The binder covers a patch of a NUDIX domain-containing protein from a Candidatus Aenigmatarchaeota archaeon, where several strands lie beside a helix and the loop leading into it. The surface is rich in phenylalanine and other nonpolar residues, with polar and charged groups around them.

Target sequence: MKIPRIVASVILKKENKILLVKEVLEDFNEHWIFPGGGVDFGETIFDAAKREVKEEIGLDIEIKEFLGFKEAIFPKYDYHTLIFFFMAEPLNNKIIKSDKILDARYFTKEEIKNLKLVQSAEWILEDVYKKGILG

Starting binder sequence: SSFLSEEEKEQYRRLLQKAIQQVQQQLRMYREDPEFKNDEDREQYIRILEEMLQILEEYLEKISN

Backbone model:
Amino acid sequence: MKIPRIVASVILKKENKILLVKEVLEDFNEHWIFPGGGVDFGETIFDAAKREVKEEIGLDIEIKEFLGFKEAIFPKYDYHTLIFFFMAEPLNNKIIKSDKILDARYFTKEEIKNLKLVQSAEWILEDVYKKGILG
Amino acid sequence: SSFLSEEEKEQYRRLLQKAIQQVQQQLRMYREDPEFKNDEDREQYIRILEEMLQILEEYLEKISN
């Protein structure tokens, strides 16, 4: 029996922009998504958030706030997660993408409207906008 | 979503309960475990975990009614 995973995902804020990464997902389409990944055995959820951002885009972060959670279920691709979203700020500025990341950039609220986002990112962004995080 | 089957809703409840247990365990670690006493972000992480727990418990209560 497959066990659902816990994922730590990071909404990385710099000024009035947030960072998104472009990946090829399990449906083989390219989507913008927040950086993050699964919590490994023996680490805290904060360790996982920091590790995943460092691995994917080379940034160190300071976690500031919990923004909420969303469930993502795609049985066709064996994907079933509970995603915890944290707002964080970068401690350094140079993005160094891993090979799995097609692009990584900061976007304004208006620029995000033109992006093809994964569904969980669309959901959490409604909460981000309500909190005024992007002005 | 409110459109989940009864089986999917039960799996979701179990996932939420598991997540609550994990948050509670991490709270205990940051509050009580000597390894975590000197983490410079300890108090901020405790506050974050407390908020996470409150939100998860409220949501679980909503979907259990």

The binder is a 65-residue minibinder that meets this surface with two helices and their connecting loop. Each variant is made from the best design so far and compared with it. All structures and binding effects here are computed estimates, presumably reasonable ones, and none has been measured.

## Variant 1: Y45->R

Looking at Y45->R, the predicted binding verdict is unfavorable. The tyrosine, in the binder's second helix, rests against target F46 and hydrogen-bonds to target K50. With arginine, no reliable complex emerges. Losing the ring and placing a positive charge near a lysine could both contribute. Y45 stays.

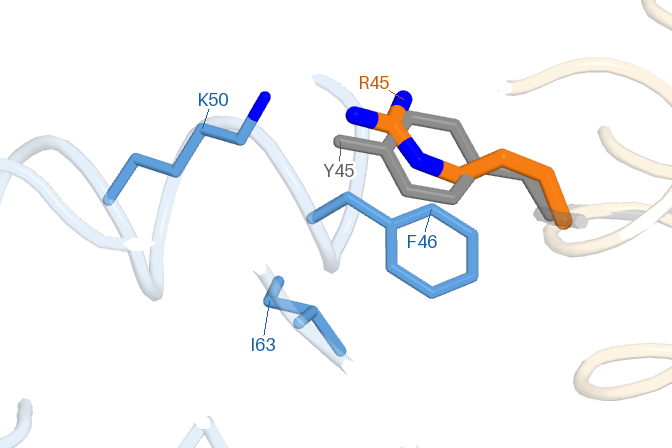
Y45->R near target F46, K50 and I63, with the old side chain gray, the new one orange and target residues blue. Dashes in these pictures mark polar contacts in a single prediction; the text goes by what most predictions agree on, which may be fewer bonds.

## Variant 2: I55->M

Here's the takeaway for I55->M: modelled binding holds steady. Isoleucine in the second helix touches target F66 and F69, whereas methionine keeps only F66. Another nonpolar side chain apparently serves about as well, and I55 is retained.

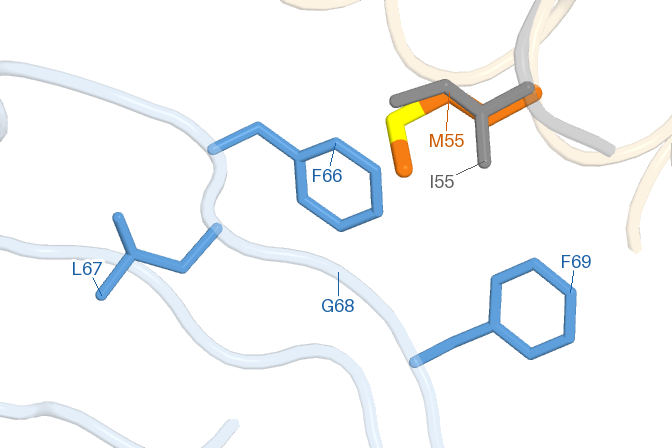
I55->M beside target F66, L67, G68 and F69.

## Variant 3: Y45->F

With Y45->F, the binder is expected to bind about as tightly. The ring still meets target F46, but the hydrogen bond to target K50 goes. Elsewhere, binder Y30 loses target T44, while binder Q11 reaches target H80, and binder K37 and D41 form salt bridges with target D47 and K50, respectively.

Taken with the arginine result, this suggests that the ring matters more than its hydroxyl, although the new contacts may mask a cost. The change is not adopted.

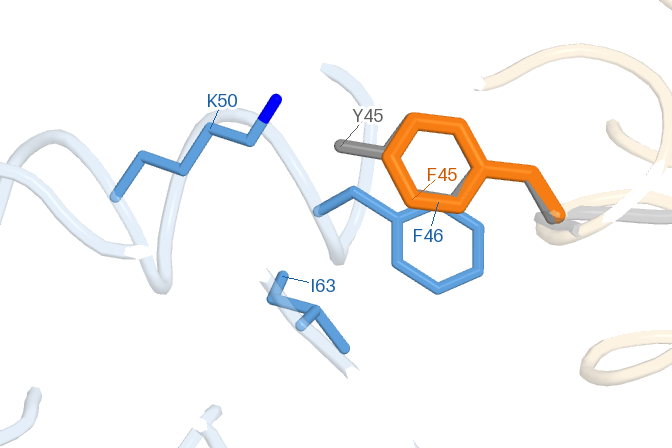
Y45->F near target F46, K50 and I63.

## Variant 4: Q26->D

The likely effect of Q26->D is that predicted binding gets stronger. In the binder's first helix, both residues touch target T44 and hydrogen-bond to the backbone of target I45, though aspartate no longer packs against I45. Binder L15 gains target T81 and binder Q22 gains target I45, while binder I48 loses target F86.

I45 begins a target helix, where exposed backbone NH groups suit a short, negatively charged acceptor. That may explain the gain. D26 is carried forward.

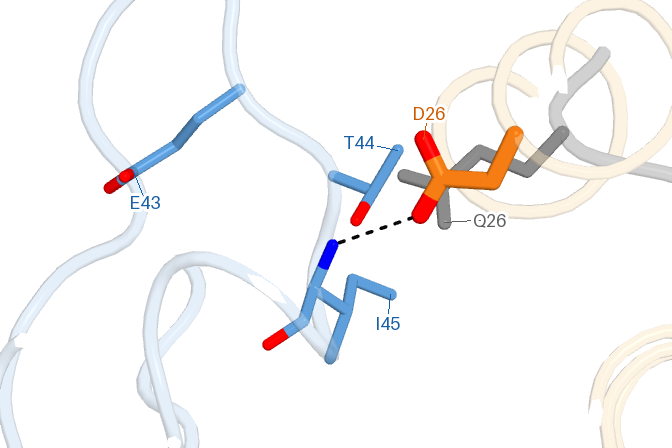
Q26->D beside target E43, T44 and I45.

## Variant 5: M52->K

The M52->K variant has much lower predicted affinity than the best design so far. Methionine projects from the second helix into a cluster formed by target F66, F84 and F86. With lysine, the binder has no dependable placement, probably because burying a charge among these rings is costly. M52 stays.

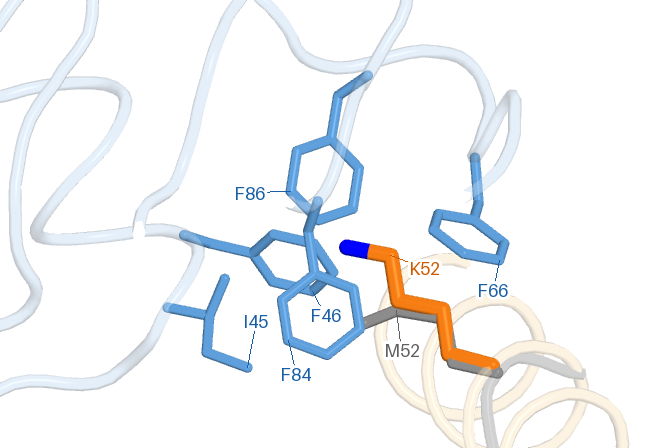
M52->K laid onto the earlier design's pose, among target I45, F46, F66, F84 and F86.

## Variant 6: Q22->V and E51->R

Frankly, the mutant with Q22->V and E51->R looks like a large step backward in the predictions. Beforehand, Q22 in the first helix lies against target I45, and E51 in the second only grazes target F66. Afterward, the binding arrangement is uncertain. One change shortens a side chain and removes its amide, and the other reverses a charge, but their effects cannot be separated. Neither is kept.

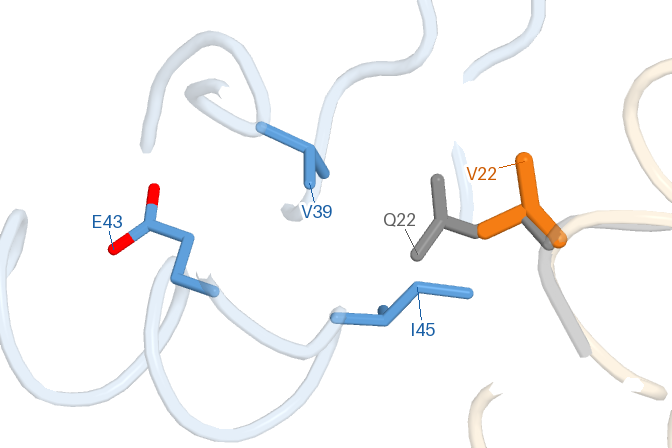
Q22->V near target V39, E43 and I45.

## Variant 7: D26->R

For D26->R, the computed verdict is strongly unfavorable. Aspartate touches target T44 and bonds to the backbone of target I45, while arginine yields no convincing complex. Glutamine and aspartate can both accept a hydrogen bond from a backbone NH. Arginine's side chain cannot, and its positive charge suits the start of a helix poorly, which plausibly explains the loss. D26 remains.

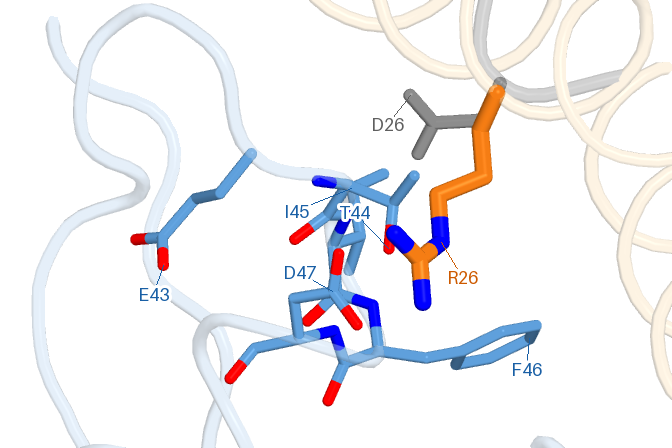
D26->R laid onto the earlier design's pose, beside target E43, T44, I45, F46 and D47.

## Variant 8: Q11->A

The takeaway for Q11->A is that predicted binding improves. Glutamine in the first helix just brushes target H80, and alanine makes no consistent contact in this variant. The contacts do not explain the gain, though alanine's preference for helices may help. A11 joins the best design so far.

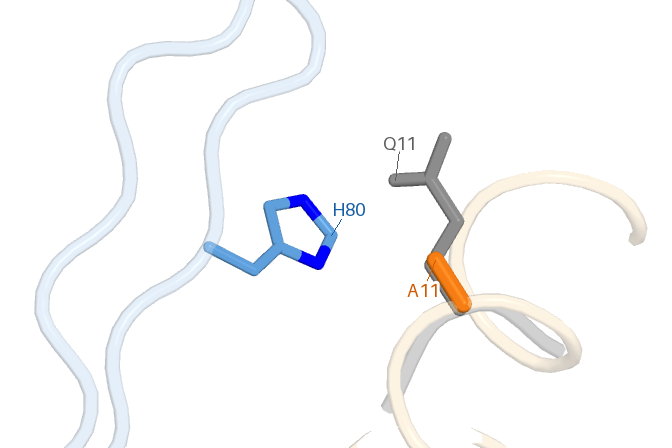
Q11->A near target H80.

## Variant 9: L56->M

With L56->M, the binder is expected to bind less tightly. Either residue reaches from the second helix to target F69 and F84, and binder A19 and Q22 even gain contact with target I6. No lost contact accounts for the decline, but branched leucine may fit better than the more flexible methionine. L56 stays.

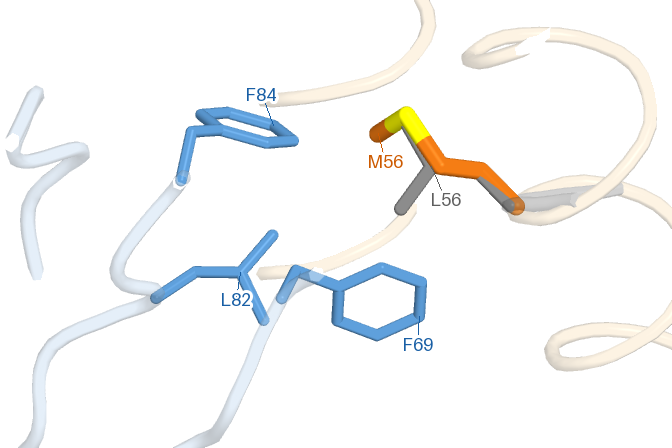
L56->M against target F69, L82 and F84.

## Variant 10: Y12->M

The likely effect of Y12->M is that modelled binding gets neither stronger nor weaker. Both side chains extend from the first helix to target E71 and I73, so this site seems to accept nonpolar bulk without needing a ring. Y12 is retained.

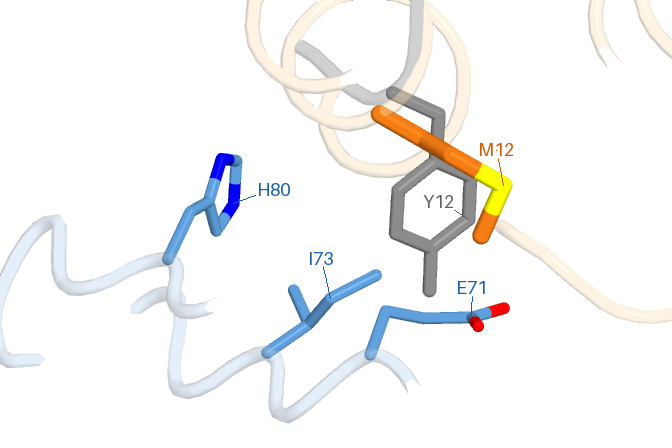
Y12->M near target E71, I73 and H80.

## Variant 11: Y30->H

Predicted affinity for the Y30->H variant is far lower. Tyrosine in the first helix hydrogen-bonds to target T44 and lies against both T44 and target F46. With histidine, the complex cannot be modelled with confidence. The smaller, more polar ring may neither reach the threonine nor cover the phenylalanine as well. Y30 stays.

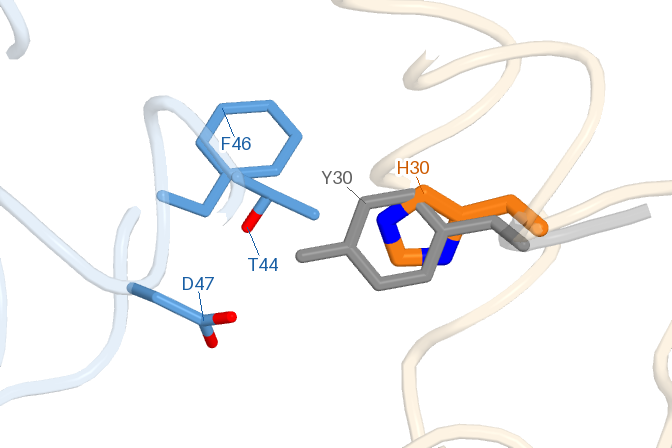
Y30->H beside target T44, F46 and D47.

## Variant 12: D41->R and I48->Y

Honestly, the mutant combining D41->R and I48->Y looks like a major setback for predicted binding. D41, in the binder's loop, sits near the similarly charged target E62, while I48 in the second helix contacts target F46. The variant has no trustworthy bound structure. Arginine could relieve repulsion and tyrosine could crowd the interface, but neither idea is tested alone. Both changes are dropped.

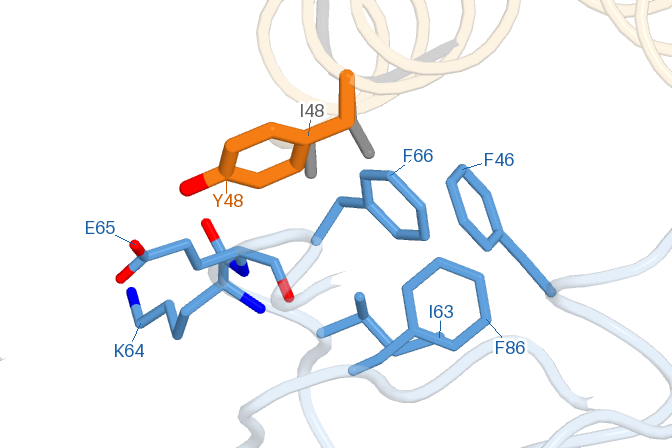
I48->Y laid onto the earlier design's pose, near target F46, I63, K64, E65, F66 and F86.

## Variant 13: R14->A

Looking at R14->A, the modelled binding verdict is favorable. Neither residue at this first-helix position touches the target consistently, so contacts offer no explanation. An indirect effect on the helix or on the binder's overall charge is possible. A14 is carried forward.

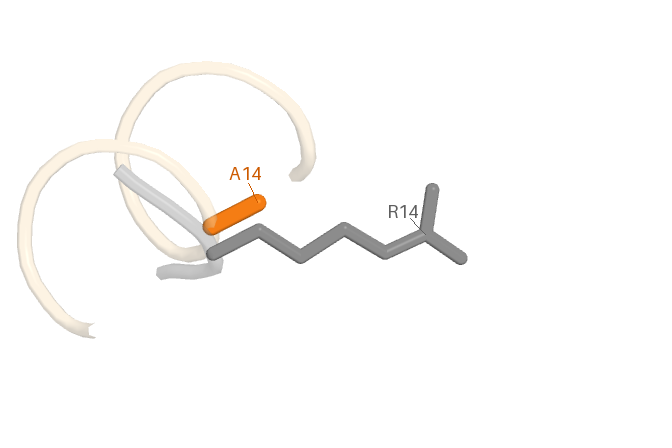
R14->A, with no target residue close enough to be drawn.

## Variant 14: A19->G and F36->Y

Here's the takeaway for A19->G with F36->Y: binding is predicted to improve. Alanine in the first helix sits against target L82 and F84, whereas glycine only skims these and target I6. In the binder's loop, F36 has no persistent contact in the best design so far, but tyrosine touches target T44 and hydrogen-bonds to target D47.

The new hydroxyl is a plausible contributor, and glycine might let the helix settle differently. Neither can be credited separately, and both are kept.

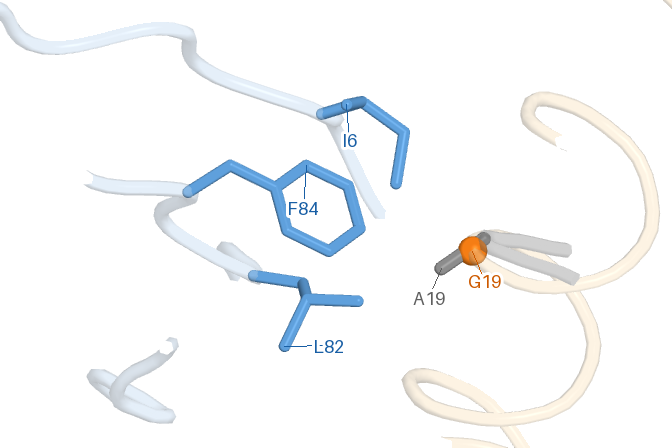
A19->G facing target I6, L82 and F84.

## Variant 15: E51->Q

With E51->Q, the binder is expected to bind about as tightly. Both residues make only glancing contact from the second helix with target F66, so the negative charge seems dispensable. This does not tell us whether arginine here is tolerated. E51 stays.

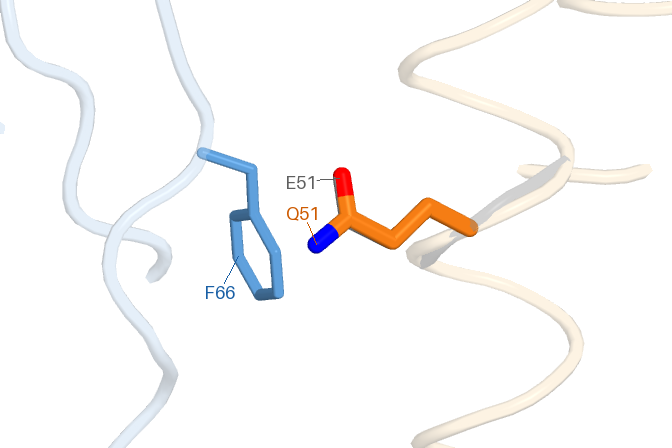
E51->Q near target F66.

## Variant 16: A14->L and M52->K

The predicted effect of A14->L with M52->K is that binding gets much weaker. Beforehand, binder A14 lightly touches target P4, and binder M52 nestles among target F66, F84 and F86. The variant has no reliable docking arrangement. M52->K alone already causes a large predicted loss and could account for this one, leaving leucine's effect unknown. Neither change is kept.

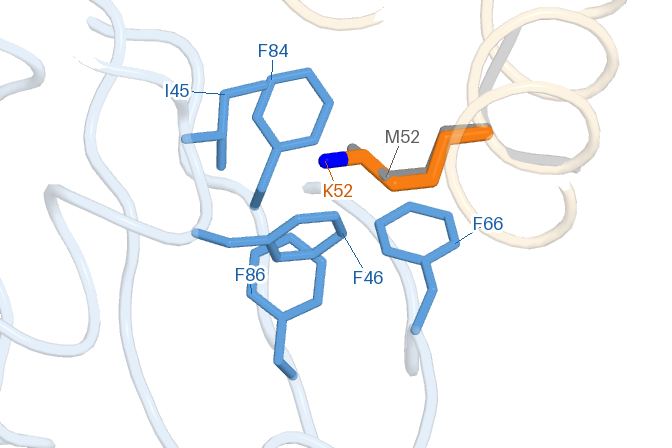
M52->K laid onto the earlier design's pose, among target I45, F46, F66, F84 and F86.

## The final design

The overall best design is variant 14, which carries Q11->A, R14->A, A19->G, Q26->D and F36->Y. It is predicted to bind far better than the start, and its interface is modelled with confidence.

Final binder sequence: SSFLSEEEKEAYRALLQKGIQQVQQDLRMYREDPEYKNDEDREQYIRILEEMLQILEEYLEKISN

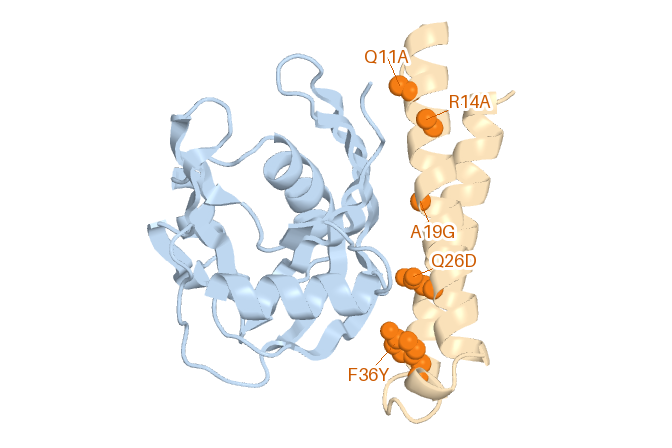
The whole final complex, with the target pale blue, the binder pale orange and side chains that differ from the start as orange spheres.

## What this target wants

The predictions favor nonpolar side chains over the target's strands. Binder M52 belongs among target F66, F84 and F86, and leucine is preferred to methionine at binder position 56, against target F69 and F84. Binder positions 12 and 55 both tolerate methionine. Binder L15 also makes broad contact, from target P4 to L82, but its importance is untested.

Around the target's helix, the predictions favor a hydrogen-bond acceptor at binder position 26, ideally aspartate, facing the backbone of target I45. They also favor tyrosine at binder position 30 and an aromatic ring at 45, both against target F46. Binder Y36 adds a bond to target D47, though its benefit is seen only together with G19. At the margin, alanine is favored at binder positions 11 and 14.

The changes to avoid, by these predictions, are lysine at binder position 52, arginine at 26 or 45, histidine at 30, and the pairs Q22->V with E51->R and D41->R with I48->Y.